Scientist: The target is gluconolactonase from Enterobacterales, and the binder is a 65-residue minibinder.
Target sequence: MDGKDLTLRTTITETGKYGTGLALDAAASRLYVTNADGELVTIDTKTNKVLSRKKLDESKEHFFLNISLDPANHRAFITDSKQPQVLVVDTNNGNILQKIDVPESLAVLFNPARNEVYVTHRKEGTVSVIDAKSYKLLETIKTPTHPNSLALSPDGKTLYVSVKQASSREKEATDPDDVIRIALK
Starting binder sequence: EYDRFSLKYSNDWNITRVEEDSPENVTIYLSRTLPSGAIARLILRVRDGKPSSELYGVTPPARRR

A model of the two together, with the target as the first chain:
């Protein structure tokens, strides 16, 4: 049990991080936070001090939703409800490395085992599979209904996607959403 | 003072962790934020290929209404 991880999760939950993307690089003691104003906030977790707060791509309106890290290559992948793209950002300096054209996105996840990025698209009912080396779209996977969140098996060979069931009324109190399991090829 | 952008996902479950012993024996942890701001937590267990799920915790809201 890692008491530091426990404390961090409790604090994040209590401060109302809804809709704000968070990603922890525990080895580097860095927490990255995205927000609705199109900013990337970098926090030193040893001191709890903000190291930087940078507005990315200032010429356009942004509403950042989610973030996933490739710590080994100092990259962050950020989704946005205002722009149909995923931003690739250098975590050392906040510079934009790439803008990946995809439909409006919600969740993003980097897979170091395959060097791939997965992005959910609720409206389309799909998940994009993107090569993290070339930034090219490799595949679009159809999912049921509305894909929401992403996770990987520990070996990085299987992608788990939560999907919100199609609903006419709220049934969330009685049934959970589905989880879709996808073998990565 | 914080802008709040998460309320559009109040009924969506988020996968927070996957533990996989084998394709037939998996534990999936999920959470969601309830309209009150409370955090509901769910475990989805797959054992011998058969899924089951249960609520395993609710974290109260950080702020009162």
């Amino acid at each position: 049990m890692d008491g530091k991880d426990l404390t961090l999760r409790t604090t994040i939950t209590e401060t109302g991080k809804y809709g704000t993307g968070l990603a922890l690089d525990a080895a580097a003691s860095r927490l990255y936070v995205t927000n609705a104003d199109g900013e990337l906030v970098t926090i030193d977790t040893k001191t709890n001090k903000v190291l930087s707060r940078k507005k990315l791509d200032e010429s356009k309106e942004h509403f950042f939703l989610n973030i996933s890290l490739d710590p080994a290559n100092h990259r962050a992948f950020i989704t946005d409800s205002k722009q149909p793209q995923v931003l690739v950002v250098d975590t050392n300096n906040g510079n934009i490395l790439q803008k990946i054209d995809v439909p409006e996105s919600l969740a993003v996840l980097f897979n170091p085992a395959r060097n791939e990025v997965y992005v959910t698209h609720r409206k389309e009912g799909t998940v994009s599979v993107i090569d993290a080396k070339s930034y090219k779209l490799l595949e679009t996977i159809k999912t049921p209904t509305h894909p929401n969140s992403l996770a990987l098996s520990p070996d990085g060979k299987t992608l788990y996607v939560s999907v919100k069931q199609a609903s006419s009324r709220e049934k969330e109190a009685t049934d959970p959403d589905d989880v879709i399991r996808i073998a990565l090829k | 003072e914080y802008d709040r952008f998460s309320l559009k996902y109040s009924n969506d479950w988020n996968i927070t962790r996957v533990e996989e012993d084998s394709p037939e024996n998996v534990t999936i942890y999920l959470s969601r934020t309830l309209p009150s701001g409370a955090i509901a937590r769910l475990i989805l267990r797959v054992r011998d290929g058969k899924p089951s799920s249960e609520l395993y915790g609710v974290t109260p809201p950080a702020r009162r209404r």
The structures we discuss, and every verdict on whether a change helps, hurts or does nothing to binding, come from computation, not from the bench. The first variant is D3E + D12G, in strand 1 and a nearby loop of the binder. How does it compare with the start?

Colleague: Predicted binding is greatly improved, so D3E + D12G becomes the current lead. In the start, D3 has no steady contact with the target. E3 pairs backbone to backbone with the target's R181, lies against it and forms a salt bridge with it. D12 begins with a salt bridge to the target's R122; G12 gives that up, and its backbone hydrogen-bonds to the target's D177 instead. Nearby, binder N11 also gains a backbone hydrogen bond to D177, and L7 settles against V179. The opposite charges of E3 and R181 probably help, but this variant alone can't divide the credit between the two substitutions.

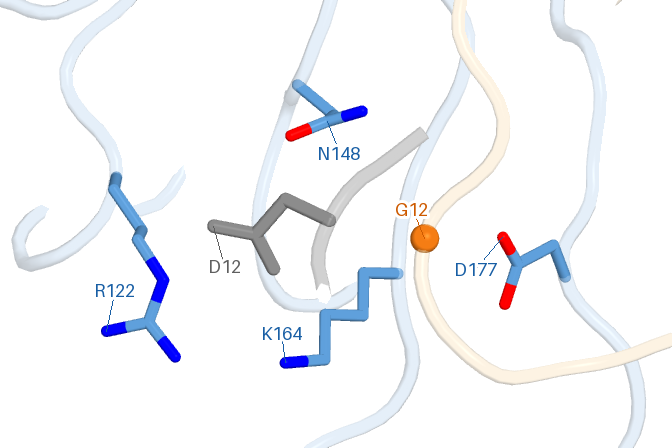
Close-up of D12G, with the old side chain in gray, the new one in orange, and target residues R122, N148, K164 and D177 in blue. Dashes in these pictures mark polar contacts in a single prediction; a bond that most other predictions lack is treated as absent in the text.

Scientist: Now S10E + Y56D on that lead. S10 is in the loop facing the target's D175, P176 and D177, and Y56 is in strand 5. What happens?

Colleague: The pair is computed to be unfavorable, and the current lead stays. S10 makes only light contact with that stretch, and E10 does no better, grazing P176 and D177. Position 56 has no steady target contact before or after. The loop around them shifts: Y9 loses its backbone pairing with D177, and N11 swaps its backbone bond to D177 for a side-chain bond to the backbone of D175. A likely reason is that E10 brings negative charge to a part of the target that is already acidic, though Y56D may contribute.

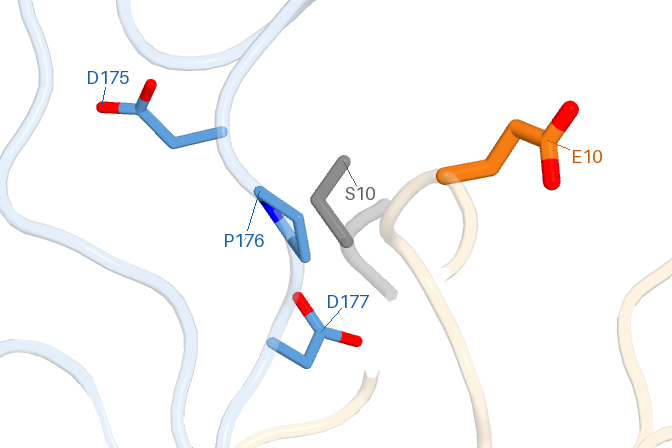
Close-up of S10E, with target residues D175, P176 and D177 drawn.

Scientist: Next is Y2H + V18T. Y2 sits in the loop at the start of the binder, V18 in strand 2. What do they do in the lead, and what follows?

Colleague: Y2 rests against the target's P144 and I180, and V18 against the ring of Y160. With both replaced, predicted binding is greatly reduced, so the lead is kept. The model no longer places the binder with any confidence, so there are no new contacts to read. Both substitutions put a more polar side chain where a greasy contact had been, which may be the trouble, but the two can't be told apart.

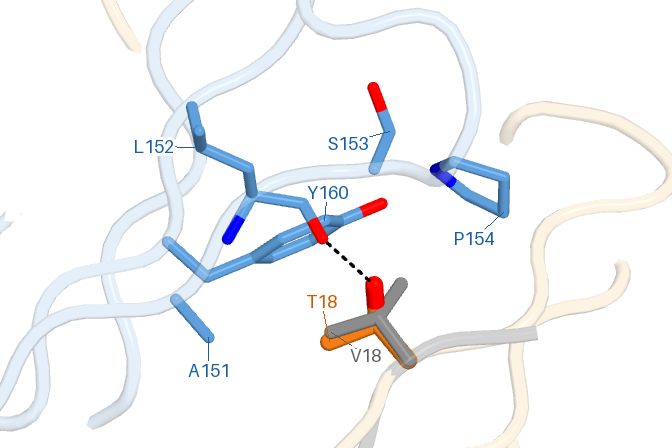
Close-up of V18T, with target residues A151, L152, S153, P154 and Y160 drawn.

Scientist: What about E3N + Y9F? That returns to position 3 and also takes the hydroxyl off the loop residue Y9.

Colleague: It is computed to be strongly unfavorable, and the lead doesn't change. N3 keeps the backbone pairing with the target's R181 and still lies against it, but a hydrogen bond replaces the salt bridge. F9 keeps the same backbone pairing with D177 that Y9 has. The clearest difference is the missing negative charge opposite R181, which likely matters, although Y9F could share the blame.

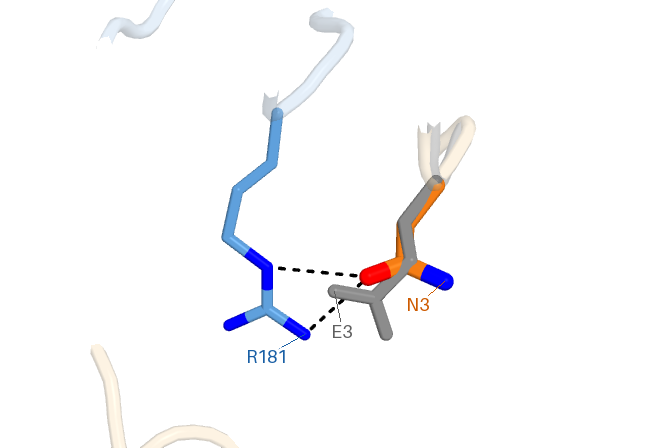
Close-up of E3N, with target residue R181 drawn.

Scientist: Then E3D + R64Q: a shorter acid at position 3, and a neutral side chain near the end of the binder.

Colleague: Predicted binding is unchanged, so the current lead stays. D3 reproduces all that E3 does with R181: backbone pairing, close packing and salt bridge. Position 64 has no steady target contact with either residue. Elsewhere V26 comes away from Y160 and L44 from V179, at no visible cost. It seems that the negative charge counts for more than the length of the side chain. It also hints that G12 brings much of the first gain, since D3 now does well beside it.

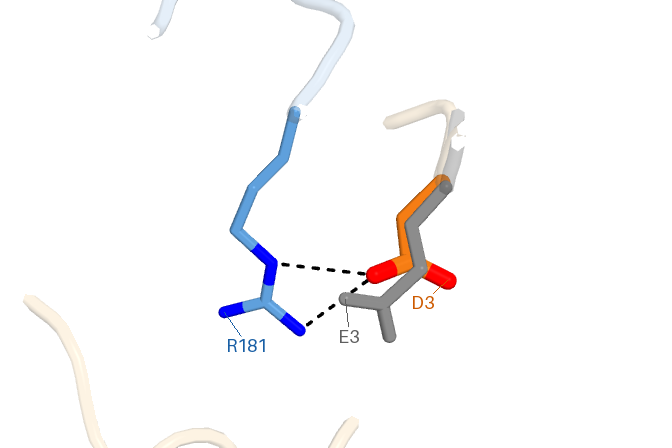
Close-up of E3D from the variant with R64Q, with target residue R181 drawn.

Scientist: And E3D with a different partner, P23L? P23 is in a loop and hydrogen-bonds to R181 through its backbone.

Colleague: Again there is no real change in predicted binding, and the lead is retained. D3 keeps the full set of contacts with R181. L23 keeps the backbone bond and adds some packing against the same arginine. That extra contact earns nothing measurable in the prediction, perhaps because a greasy side chain gains little from a charged neighbor.

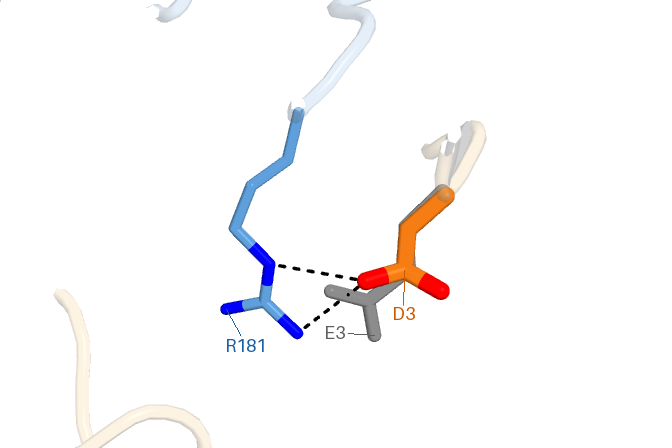
Close-up of E3D from the variant with P23L, with target residue R181 drawn.

Scientist: E3A + R64Y takes the acid away from position 3 altogether. How does it fare?

Colleague: Predicted binding is greatly reduced; the lead remains as it was. A3 holds on to the backbone pairing with R181, but the salt bridge and the side-chain packing are gone, and P23 loses its backbone bond to R181 as well. Y64, like R64, has no steady target contact. Alanine is small and uncharged, so it likely leaves R181 without a partner for its charge.

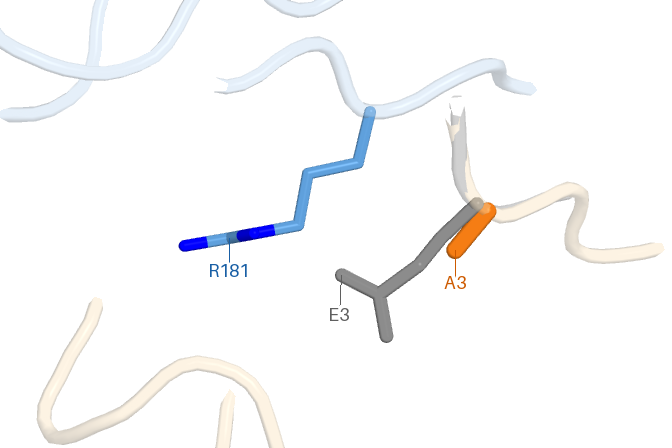
Close-up of E3A, with target residue R181 drawn.

Scientist: R4Y + V18I comes next. R4 is in strand 1, next to the target's D178. Does the swap matter?

Colleague: On balance, no: predicted binding is unchanged, and the lead holds. R4 has a salt bridge with D178 and lies against P144, D178 and I180. Y4 covers the same three residues without the salt bridge. I18 reaches further than V18, touching A151, L152 and S153 as well as Y160. In the loop, Y9 and N11 lose their backbone bonds to D177 while S10 gains one. The wider greasy contact of I18 may offset the lost salt bridge, but the pair doesn't prove it.

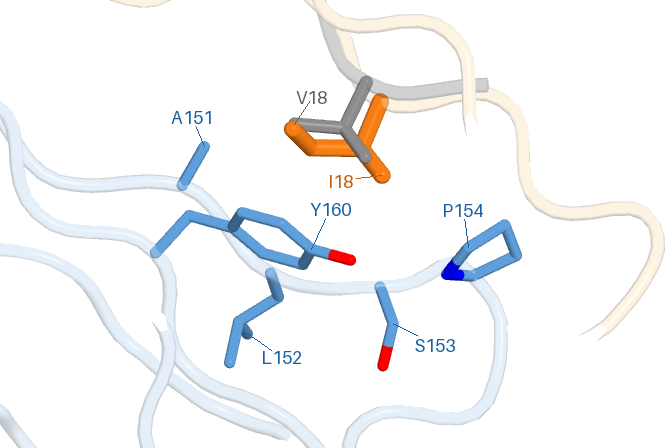
Close-up of V18I, with target residues A151, L152, S153, P154 and Y160 drawn.

Scientist: Consider N11Q + V26P. N11 is in the loop and bonds to D177 through its backbone; V26 is in strand 3, against Y160.

Colleague: This one is computed to be strongly unfavorable, so it isn't carried forward. Q11 actually finds more to touch: its side chain bonds to the backbone of the target's A173 and D175 and lies against A173, D175 and P176. But its own backbone bond to D177 is lost, along with Y9's backbone pairing and W13's packing there. P26 still rests against Y160. The larger Q11 may pull the loop out of place, though proline in a strand is a second suspect.

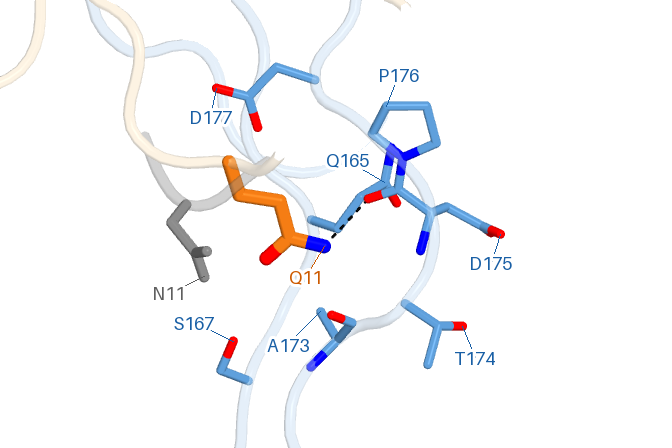
Close-up of N11Q, with target residues Q165, S167, A173, T174, D175, P176 and D177 drawn.

Scientist: N14Y + R64H puts a large aromatic ring at the start of strand 2. What does N14 do there now?

Colleague: N14 hydrogen-bonds to the target's N148 and sits against S149. With the substitutions, predicted binding is greatly reduced, and the lead stays. Y14 makes only glancing contact with N148, S149 and S162, and L7 also loses its place against V179. H64, like R64, has no steady target contact. Tyrosine is probably too bulky for a spot where a small polar side chain fits.

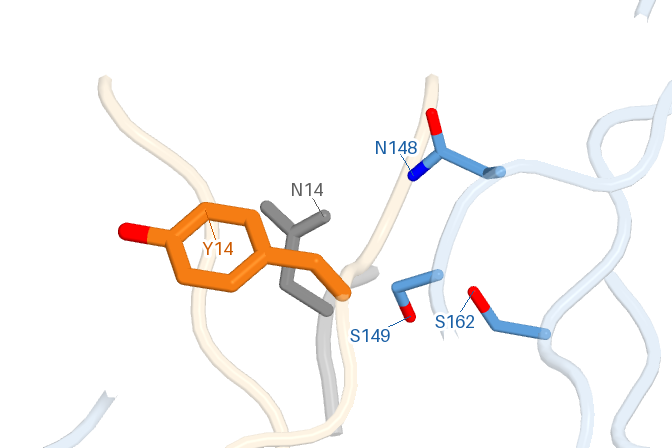
Close-up of N14Y, with target residues N148, S149 and S162 drawn.

Scientist: Position 11 again, with N11F + R64E. Does a greasy ring do anything there?

Colleague: Little that helps: the pair is computed to be unfavorable, and the current lead is kept. F11 loses the backbone bond to D177 and only brushes that residue. Position 64 still has no steady target contact. G12 picks up a backbone bond to N148, and I15 reaches V179, yet neither rescues the result. A bulky, greasy ring likely suits the acidic D177 poorly, although R64E also changes the binder's charge.

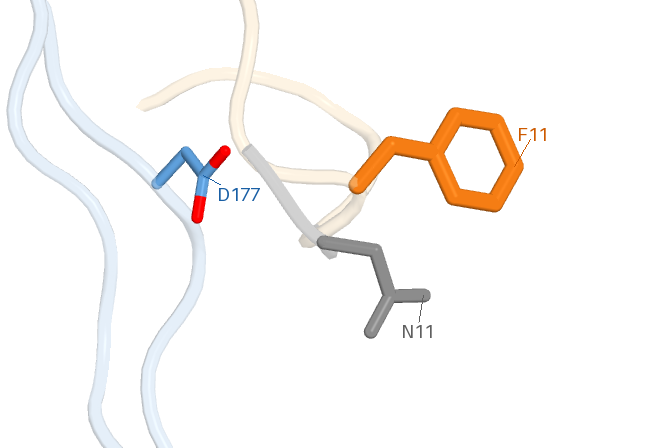
Close-up of N11F, with target residue D177 drawn.

Scientist: S6D + L44I: S6 is in strand 1, lightly touching P176, D177 and D178, and L44 in strand 4 sits against V179.

Colleague: Predicted binding is greatly reduced, and the lead doesn't move. D6 ends up close to the target's D178, which carries the same charge, and repulsion between them is the likely problem. I44 loses the contact with V179, but the same contact disappears in E3D + R64Q at no cost, so it is a weaker explanation.

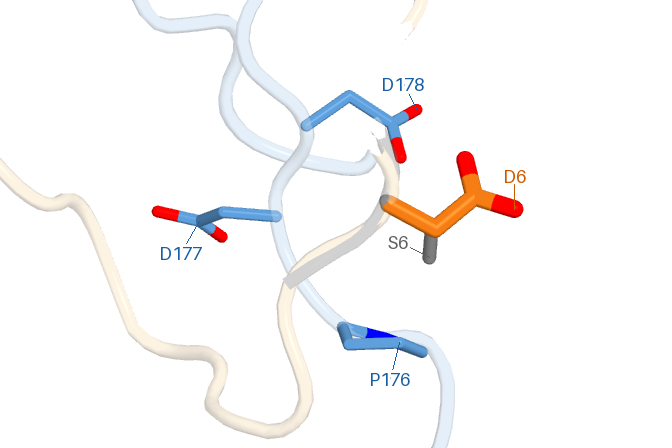
Close-up of S6D, with target residues P176, D177 and D178 drawn.

Scientist: The same position with a neutral residue, then: S6N + R64Y.

Colleague: Predicted binding is unchanged, so the lead is retained. N6 forms a hydrogen bond with D178, which a polar, uncharged side chain can do without repulsion. V26 and L44 lose their contacts, while I15 gains V179. Y64 has no steady target contact and does no evident harm here, which makes E3A the more likely culprit in the earlier variant that shared R64Y.

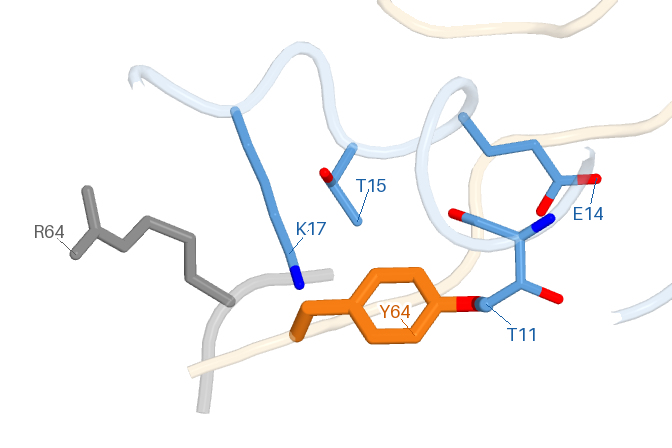
Close-up of R64Y, with the old binder laid onto the new pose and target residues T11, E14, T15 and K17 drawn.

Scientist: K8I + E20L trades two charged residues for greasy ones. K8 is in the loop by P176, E20 in strand 2 near S153, P154, T158 and Y160.

Colleague: It is computed to be strongly unfavorable, and the lead stays. In the lead both residues touch the target only lightly, so their contacts don't explain so large a loss. The new model has no trustworthy placement to examine either. Losing two charges may matter, but which one is an open question.

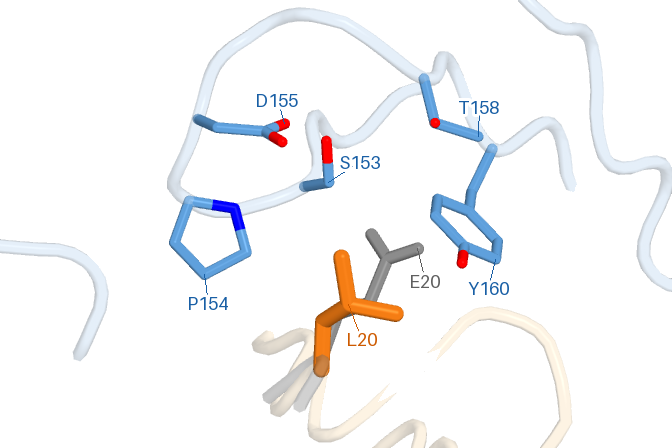
Close-up of E20L, with target residues S153, P154, D155, T158 and Y160 drawn.

Scientist: And R4Q + Y9R, which takes a positive charge from strand 1 and puts one in the loop?

Colleague: Predicted binding is improved, and R4Q + Y9R becomes the current lead. Q4 replaces the salt bridge to D178 with a hydrogen bond and still lies against D178 and I180, though no longer P144. R9 keeps the backbone pairing with D177 that Y9 had. I15 gains V179, while V26 and L44 lose their contacts. Positive charge at position 9, near the acidic stretch of the target, may help, but the two substitutions aren't separated.

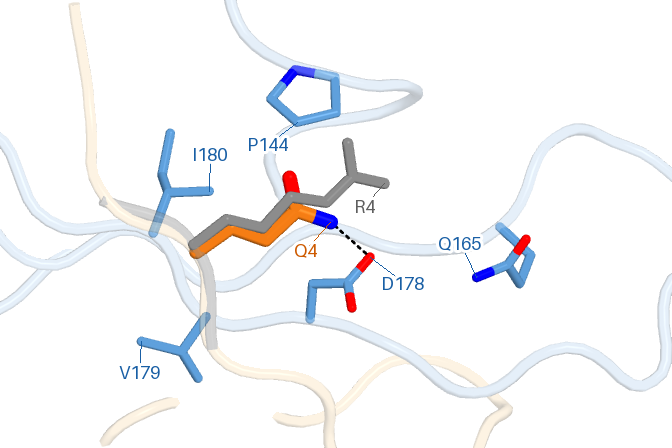
Close-up of R4Q, with target residues P144, Q165, D178, V179 and I180 drawn.

Scientist: So which design is the overall best?

Colleague: This last one, which carries D3E, R4Q, Y9R and D12G. Its predicted binding is far better than the start's.
Final binder sequence: EYEQFSLKRSNGWNITRVEEDSPENVTIYLSRTLPSGAIARLILRVRDGKPSSELYGVTPPARRR

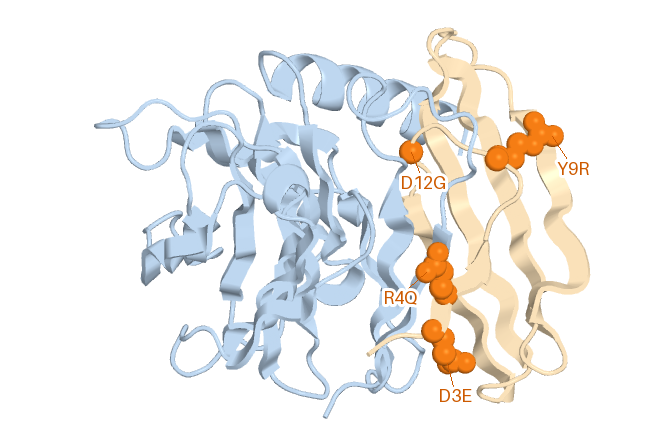
The whole final complex, with the target in pale blue, the binder in pale orange, and the side chains that differ from the start as orange spheres.

Scientist: What does this target want from a binder, then?

Colleague: The predictions favor matching charge first. Position 3 wants an acid facing the target's R181: E and D do equally well, while N and A both come with large losses. Facing D175, D177 and D178, added acid looks risky, as S10E and S6D suggest. Position 6 does well with a small, neutral, polar residue, S or N. Position 4 is tolerant, since R, Y and Q all work there.

The loop from 9 to 12 holds D177 largely through its backbone. G12 fits that role, and N11 is best left alone, as both Q and F come with losses. N14 should stay small and polar to meet N148 and S149.

The greasy side of the interface centers on Y160. I15 and I28 lie there untested, and position 18 accepts V or I, while T appears in a variant that fails badly. Y2, against P144 and I180, also seems worth keeping, with the same doubt about its partner. E20 and K8 are safer kept, for reasons the contacts don't show. Position 64 has no steady contact with the target, so it offers little to gain.